The binder covers a stretch of beta sheet on the copper resistance protein CopC from Betaproteobacteria. Leucine, isoleucine and threonine side chains make up the middle of this surface, with loops and charged residues, mostly lysines, around them.

The target sequence: MKAKTLALSVLLAFSGFAFAGPDDHTPKHGGIFVEGKAADVEVVAKPELIQVYVYDHGKPAKLDGAKGKLTLLNGNQKTEAELAPAGDKLEAKGSFKVAKGTKGIALVTLAGKPAFTARFEVK

The starting design, an 81-residue minibinder: SPLLSREEMREFLNEQGDIMLESYQEAGGLLTREDMREIIEEVIEEAERGEYDSMADAFYAMAEILEELVTRRAARKAAQQ

Predicted starting complex, target first:
């Protein structure tokens, strides 16, 4: 049936667009994009600097008064660092093992809101 | 990676839980220390039963349970006002 073939093609395109809108889930800073219940997060993980961008309904969240804690897990090796506001992102400076397979947890508290978590894995 | 010992897991979850408890108390007191203790014990028991592949997964499970509890309580409180 020719009409069903066209409808299927449109449905796939619509589903792809609706599921992962171009600007909502596309990394804007070359990082790892993580969907969360309270907010979306993009993590830029470098050996001496980890940056966490927070998006509220697709737009940069207000970070005044925000804080966070970063936990990196490499096997049983745990590294913790504080995330502090730095302009349009939270960041932690330090010495981090950032390798393929490194797992991380960003625990973020925006001012006046409950904490939320974002889990990421370095590729 | 193998999970840490029971005591190491408890210490890790307590550290993360203290941060979350503080933030929720600032946001309206919807989570008590006893609530957090009960959640942590449940997650530790689940980890001992092999329900988590990593310490990160156990932490996320704690956060999920806690966030759902707080959300439910916030909704109930708002409906009563």
């Amino acid at each position: 049936m020719k009409a069903k073939t066209l409808a299927l093609s449109v449905l796939l395109a619509f589903s792809g667009f609706a599921f992962a809108g171009p600007d909502d889930h596309t990394p804007k800073h070359g990082g790892i994009f993580v969907e969360g219940k309270a907010a979306d997060v993009e993590v830029v993980a470098k050996p001496e600097l980890i940056q966490v961008y927070v998006y509220d309904h697709g737009k940069p969240a207000k970070l005044d008064g925000a804080k966070g804690k970063l936990t990196l897990l490499n096997g049983n090796q745990k590294t913790e660092a504080e995330l502090a506001p730095a302009g349009d992102k939270l960041e932690a400076k330090g010495s981090f093992k950032v390798a393929k397979g490194t797992k991380g947890i960003a625990l973020v508290t925006l001012a006046g809101k409950p904490a939320f978590t974002a889990r990421f894995e370095v590729k | 990676s193998p999970l840490l010992s029971r005591e190491e897991m408890r210490e890790f979850l307590n550290e993360q839980g203290d941060i979350m408890l503080e933030s929720y108390q600032e946001a309206g007191g919807l989570l008590t220390r006893e609530d957090m203790r009960e959640i942590i014990e449940e997650v530790i028991e689940e980890a001992e039963r092999g329900e988590y592949d990593s310490m990160a997964d156990a932490f996320y499970a704690m956060a999920e349970i806690l966030e759902e509890l707080v959300t439910r309580r916030a909704a109930r409180k708002a409906a009563q006002q």

All structures here are computed models, and the binding outcomes are predictions drawn from them, not measurements.

The binder initially lays its first helix across the target's Leu107 and its third across the target's Ile105 and Thr117. Each step changes the binder, working from the best design so far.

Is changing phenylalanine 59 to tyrosine, tyrosine 60 to phenylalanine and leucine 69 to lysine an upgrade? No, it's predicted to be a sideways move. On the third helix, ring 59 keeps the target's Ile105 and trades Thr117 for Thr71 and Leu73. Ring 60, without its hydroxyl, adds the target's Lys103, Gly104 and Ile105 to Arg119. Binder position 69 makes no lasting contact either way. Touching more residues need not improve a design.

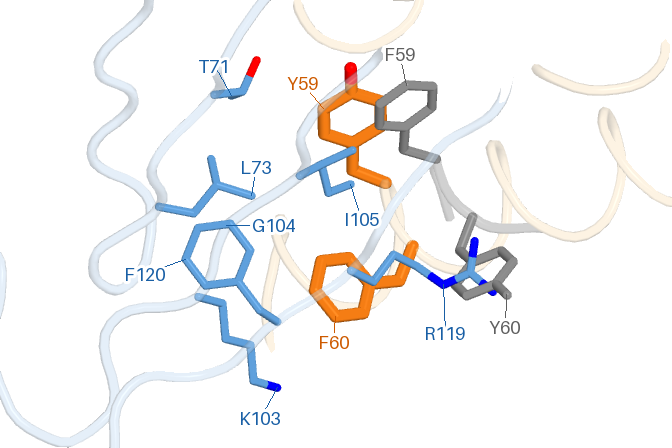
Tyrosine 60 to phenylalanine and phenylalanine 59 to tyrosine, with old side chains gray, new ones orange, and target residues including Leu73, Ile105 and Arg119 blue. In every panel, a dashed line is a polar contact in that particular model; the text counts only contacts that most of the models share.

Is it neutral to change proline 2 to threonine, glutamine 16 to serine and alanine 27 to valine? No, it's predicted to be very detrimental, and the binder can't be reliably placed. Its Gln16 had hydrogen-bonded to the target's Glu80, while loop residues Pro2 and Ala27 brushed the target's Asn76 and rested on Pro114, respectively. Serine may be too short for that bond, though the changes can't be separated.

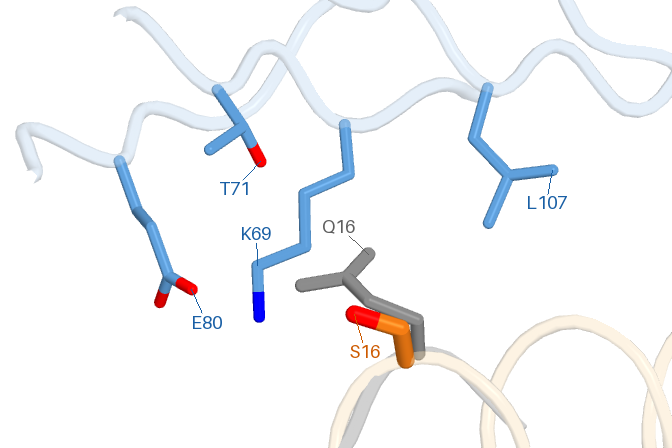
Glutamine 16 to serine, overlaid on the earlier pose, near the target's Thr71 and Glu80.

Is methionine 55 to proline favourable or unfavourable for binding? Unfavourable, in the prediction. Met55, early in the third helix, lay against the target's Leu73, and the variant has no dependable placement. Proline's compact ring may fail to replace that long, greasy side chain.

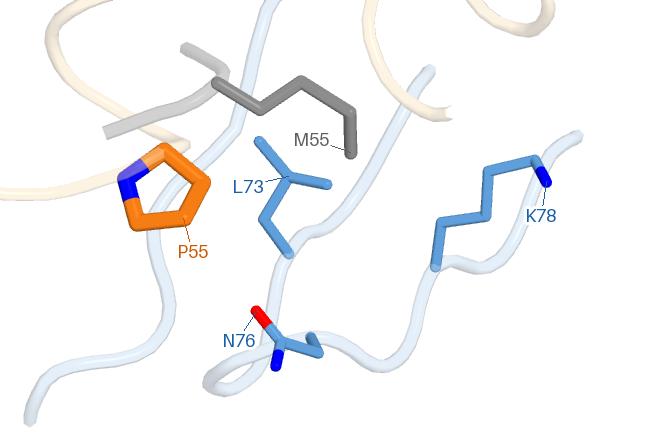
Methionine 55 to proline, beside the target's Leu73, Asn76 and Lys78.

Would you keep isoleucine 19 to leucine or drop it? Drop it; predicted binding suffers. Ile19, on the first helix, fitted against the target's Lys69 and Leu107, whereas the leucine variant docks uncertainly. The two side chains are equally large, which suggests that the position of the branch matters.

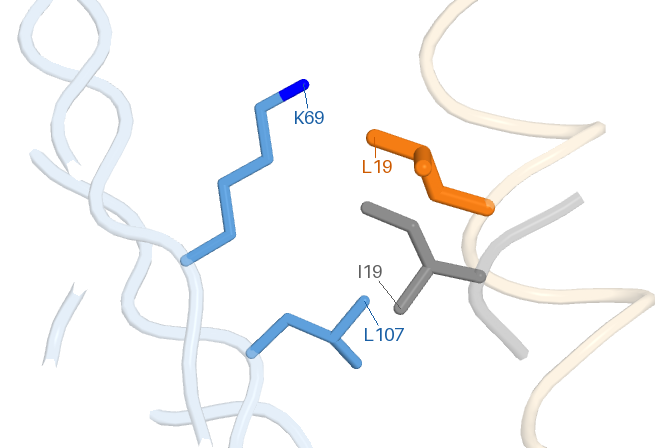
Isoleucine 19 to leucine, with the target's Lys69 and Leu107.

True or false: phenylalanine 59 to tyrosine, alone, loosens binding? False; predicted binding is roughly equal. The ring stays on the target's Ile105 and exchanges Thr117 for Thr71. An extra hydroxyl seems to be tolerated here without adding anything.

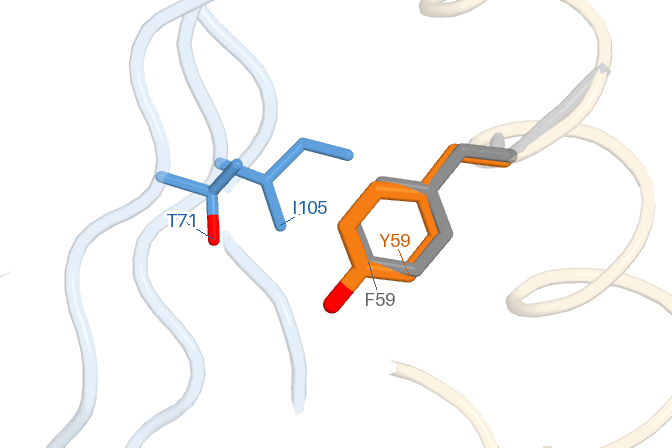
Phenylalanine 59 to tyrosine by the target's Thr71 and Ile105, with the old binder overlaid on the new pose.

Is alanine 56 to isoleucine an upgrade? No, it models as a sideways move. Ala56, on the third helix, touched the target's Ile105, and isoleucine also reaches Leu73, Gly104 and Arg119. Elsewhere, the binder's Ser23 gains packing against the target's Ala115, while its Ile19 leaves the target's Lys69. Gains and losses may cancel.

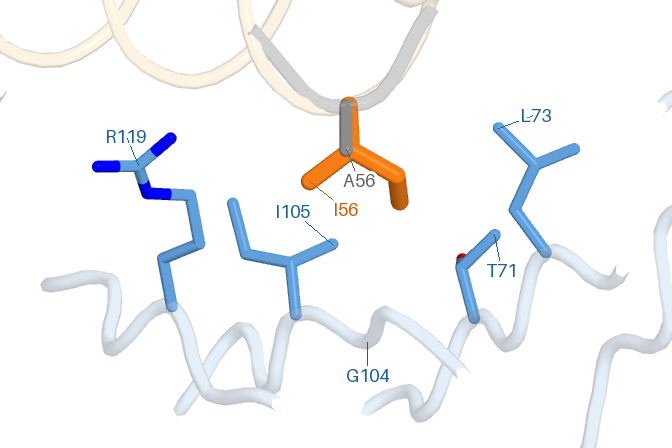
Alanine 56 to isoleucine in the new pose, among the target's Leu73, Ile105 and Arg119.

Is glutamate 67 to leucine a neutral change? No, it's strongly detrimental to predicted binding, leaving no trustworthy arrangement. This third-helix glutamate only grazed the target's Lys37, Ala115, Phe116 and Thr117, so contacts hardly explain the loss. Its negative charge may suit this lysine-rich surface.

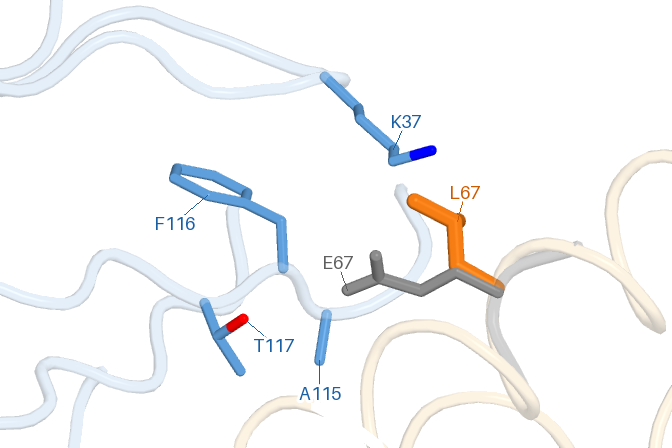
Glutamate 67 to leucine, overlaid on the earlier pose, near the target's Lys37, Phe116 and Thr117.

Are leucine 4 to tyrosine, serine 23 to isoleucine and aspartate 57 to tyrosine together favourable or unfavourable? Very unfavourable, by prediction, with the docking unresolved. The binder's Leu4 had touched the target's Asn76, its Ser23 had hydrogen-bonded to the target's Ala115 backbone, and its Asp57 had formed a salt bridge with the target's Arg119. Removing both a hydroxyl and a charge could be costly, as could the added bulk.

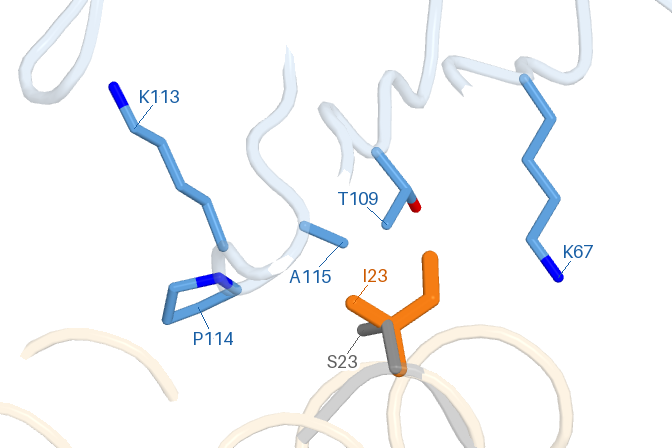
Serine 23 to isoleucine, overlaid on the earlier pose, by the target's Thr109, Pro114 and Ala115.

Would you keep alanine 56 to methionine or drop it? Either way; predicted binding barely shifts. Methionine extends beyond the target's Ile105 to Thr71, Leu73 and Gly104, and the binder's Ser23 and Ala27 pick up packing against the target's Ala115 and Lys113, respectively. As with isoleucine, there seems to be room for bulk but no reward.

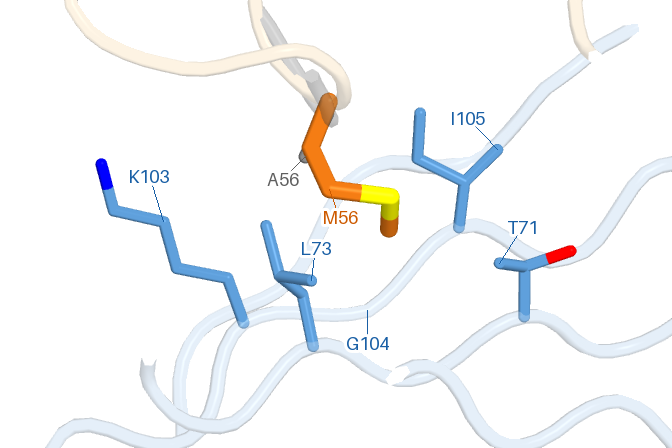
Alanine 56 to methionine in the new pose, with the target's Thr71, Leu73 and Ile105.

True or false: changing proline 2 to histidine, glutamine 16 to asparagine and serine 23 to valine weakens binding? True; it's predicted to bind far less tightly, with no convincing placement. Pro2 had only skimmed the target, so the first-helix changes are likelier suspects. Asparagine shortens the reach toward the target's Glu80, and valine has no hydroxyl for the target's Ala115 backbone. Neither is tested alone.

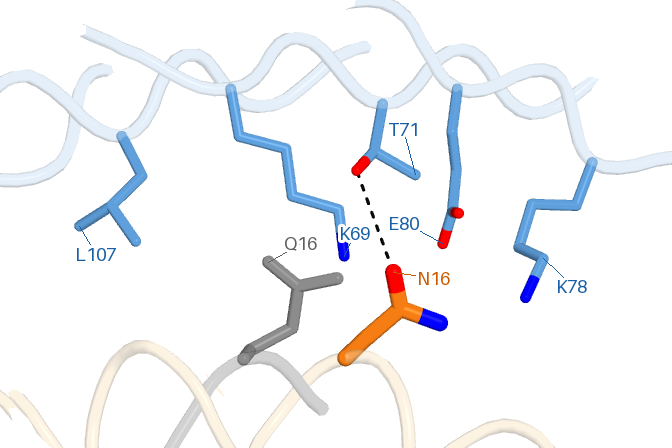
Glutamine 16 to asparagine, near the target's Thr71, Lys78 and Glu80.

Is the combination of isoleucine 19 to glutamine, glutamate 22 to asparagine and glutamate 64 to tryptophan an upgrade? No, it's a large predicted downgrade, and the complex becomes uncertain. It puts a polar group where Ile19 met the target's Leu107, removes a charge near the target's Lys67, and gives up Glu64's salt bridge to the target's Lys37. Any of these could contribute.

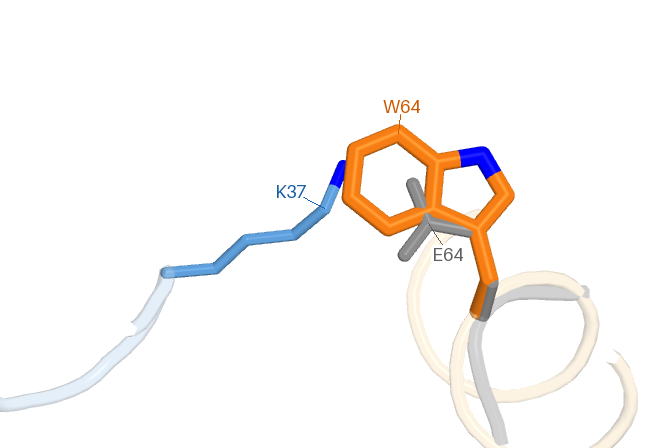
Glutamate 64 to tryptophan, overlaid on the earlier pose, beside the target's Lys37.

Is serine 1 to glutamate neutral for binding? Yes, it's predicted to be neutral. The binder's tip loses its contact with the target's Gly75, while its Glu67 settles against the target's Lys37. The contact at the tip probably contributed little.

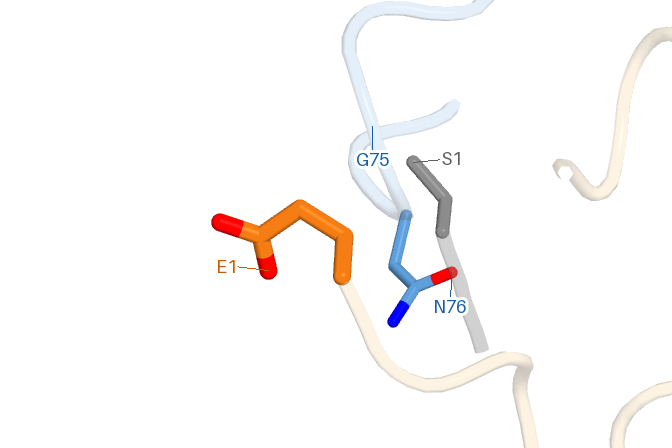
Serine 1 to glutamate, with the target's Gly75 and Asn76.

Is alanine 56 to serine favourable or unfavourable? Sharply unfavourable in the model, which finds no reliable fit. Alanine's methyl group sat on the target's Ile105. Since isoleucine and methionine are both tolerated, polarity is a likelier problem than size: burying a hydroxyl without a partner costs energy.

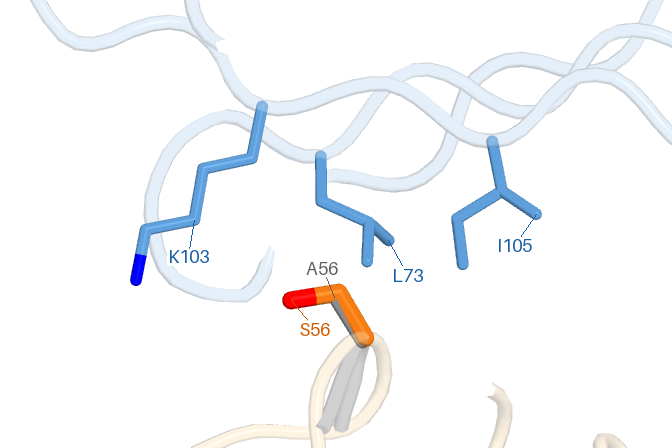
Alanine 56 to serine, overlaid on the earlier pose, near the target's Leu73, Lys103 and Ile105.

Would you keep or drop a variant with alanine 27 to leucine, serine 54 to arginine and alanine 63 to glycine? Drop it; predicted binding suffers badly, and its position is unclear. Leucine may crowd the target's Pro114, where Ala27 rested, and arginine brings positive charge near the target's Lys103. Glycine removes the methyl that met the target's Thr117 and tends to loosen helices. The blame can't be divided.

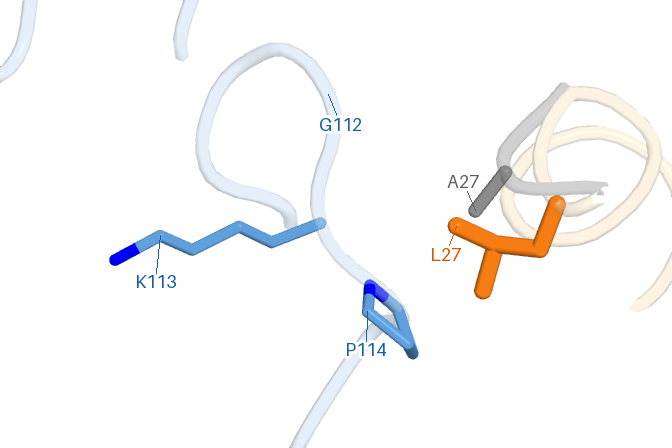
Alanine 27 to leucine, overlaid on the earlier pose, by the target's Gly112, Lys113 and Pro114.

True or false: changing phenylalanine 12 to aspartate, alanine 27 to valine and tyrosine 60 to phenylalanine loosens binding? False; it's predicted to bind far more tightly, and becomes the best design so far. Phe12 lay against the target's Thr71 and Lys78, whereas aspartate just grazes that lysine. Val27 spreads from the target's Pro114 to Gly112 and Lys113. Where Tyr60 met only the target's Arg119, phenylalanine adds Leu73, Lys103, Gly104, Ile105 and Phe120.

The whole binder also shifts. Its Tyr24 gains the target's Phe116 and Thr117, hydrogen-bonding to the latter's backbone, while its Leu4 and Phe59 leave the target's Asn76 and Ile105, respectively. Val27 and Phe60 each appeared in earlier combinations without a gain, and Asp12 is never tested alone, so credit goes to the trio.

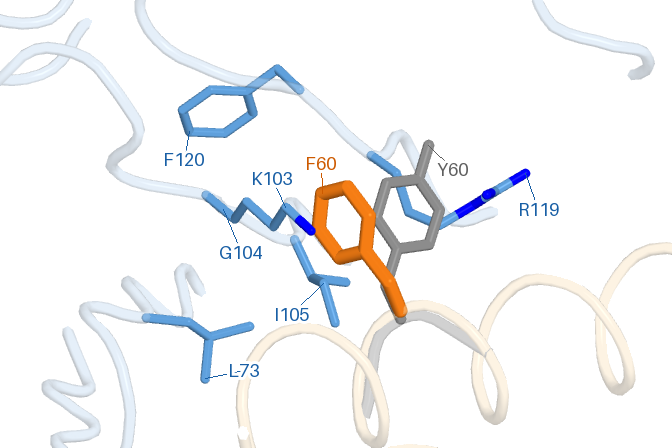
Tyrosine 60 to phenylalanine among the target's Leu73, Ile105, Arg119 and Phe120, with the old binder overlaid on the new pose.

Is leucine 3 to glutamate an upgrade on this new design? No, it's a steep predicted downgrade. Leu3, in the opening loop, brushed the target's Asn76, and glutamate holds no lasting contact. The binder's Leu4 regains that asparagine, while its Phe60 loses the target's Phe120. These small differences don't readily explain such a fall.

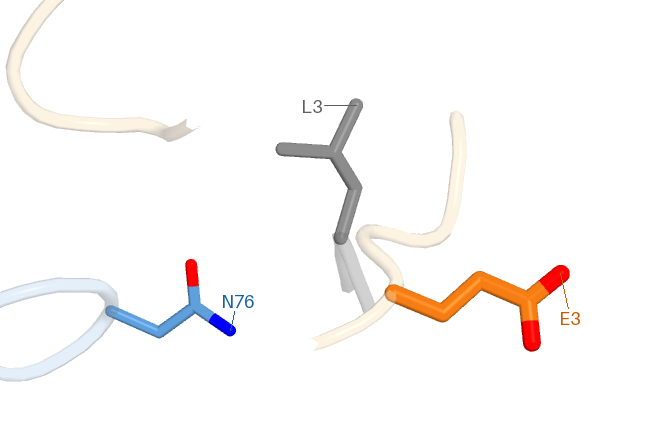
Leucine 3 to glutamate, near the target's Asn76.

Is methionine 20 to tryptophan a neutral change? No, it's predicted to be beneficial, and is carried forward. After the shift, Met20 on the first helix scarcely reached the target's Leu107 and Thr117. Tryptophan's broad ring lies on the target's Ile105 and Leu107, plausibly covering the greasy centre better. The binder's Ala63 also gains that isoleucine, and its Gln16 hydrogen-bonds to the target's Lys78 and Glu80. Its Glu15 loses both a salt bridge to the former and an awkward closeness to the latter's like charge.

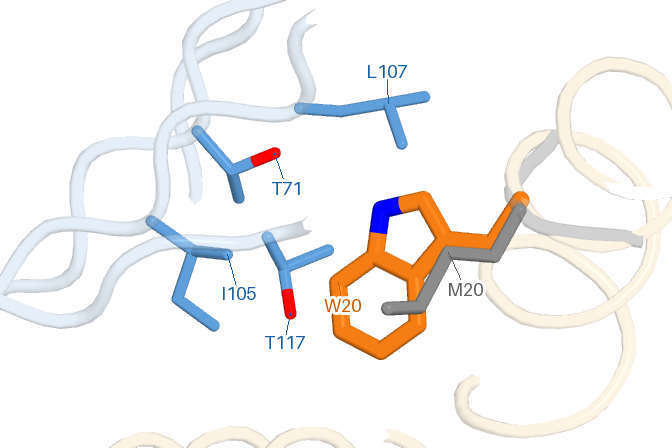
Methionine 20 to tryptophan, with the target's Thr71, Ile105, Leu107 and Thr117.

Are methionine 55 to proline, phenylalanine 59 to tyrosine and glutamate 68 to aspartate together favourable or unfavourable? Neither; they look neutral in the prediction and aren't adopted. Proline loses Met55's packing and backbone hydrogen bond with the target's Asn76, and its neighbours release the target's Gly75. Ring 59 stays on the target's Leu73 and Lys78. Asp68, unlike the glutamate, forms a salt bridge to the target's Lys37, and the binder's Ile19 and Glu22 gain polar contacts with the target's Lys69. These gains may offset the losses.

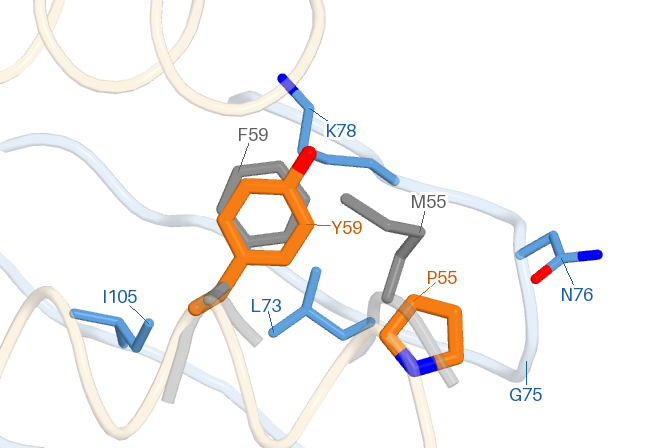
Phenylalanine 59 to tyrosine and methionine 55 to proline, by the target's Leu73, Gly75, Asn76 and Lys78.

The best design overall carries phenylalanine 12 to aspartate, methionine 20 to tryptophan, alanine 27 to valine and tyrosine 60 to phenylalanine, and is predicted to bind far better than the start, with a confidently modelled interface.

Its sequence: SPLLSREEMREDLNEQGDIWLESYQEVGGLLTREDMREIIEEVIEEAERGEYDSMADAFFAMAEILEELVTRRAARKAAQQ

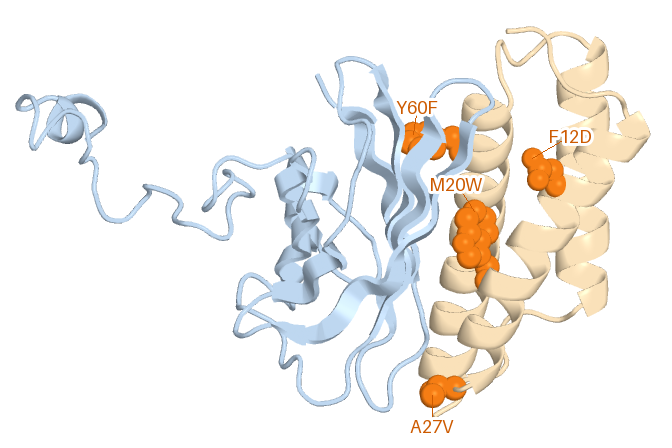
The final complex, with the target pale blue, the binder pale orange and side chains that differ from the start as orange spheres.

So what does CopC want from a binder? The predictions favour aromatic side chains over its hydrophobic centre: the binder's Trp20 on the target's Ile105 and Leu107, its Phe60 among the target's Leu73, Ile105 and Phe120, and its Tyr24 on the target's Phe116, with a hydrogen bond to the Thr117 backbone. The binder's Val27 covers the loop at the target's Pro114, and is best kept together with Asp12 and Phe60.

Around that centre, the models favour polar and acidic partners. The binder's Gln16 hydrogen-bonds to the target's Thr71, Lys78 and Glu80, and its Glu67 to the target's Thr117. Its Glu26, Asp57 and Glu64 pair with the target's Lys67, Lys103 and Arg119, respectively.

Judging from the starting pose, the predictions also favour isoleucine at binder position 19 and a nonpolar side chain at 56, and argue against leucine at 67 or proline alone at 55. In the shifted pose, they warn against glutamate at 3. Combinations that shorten the binder's Gln16 or remove its Ser23 hydroxyl fare poorly, and extra contacts alone are no guarantee of better predicted binding.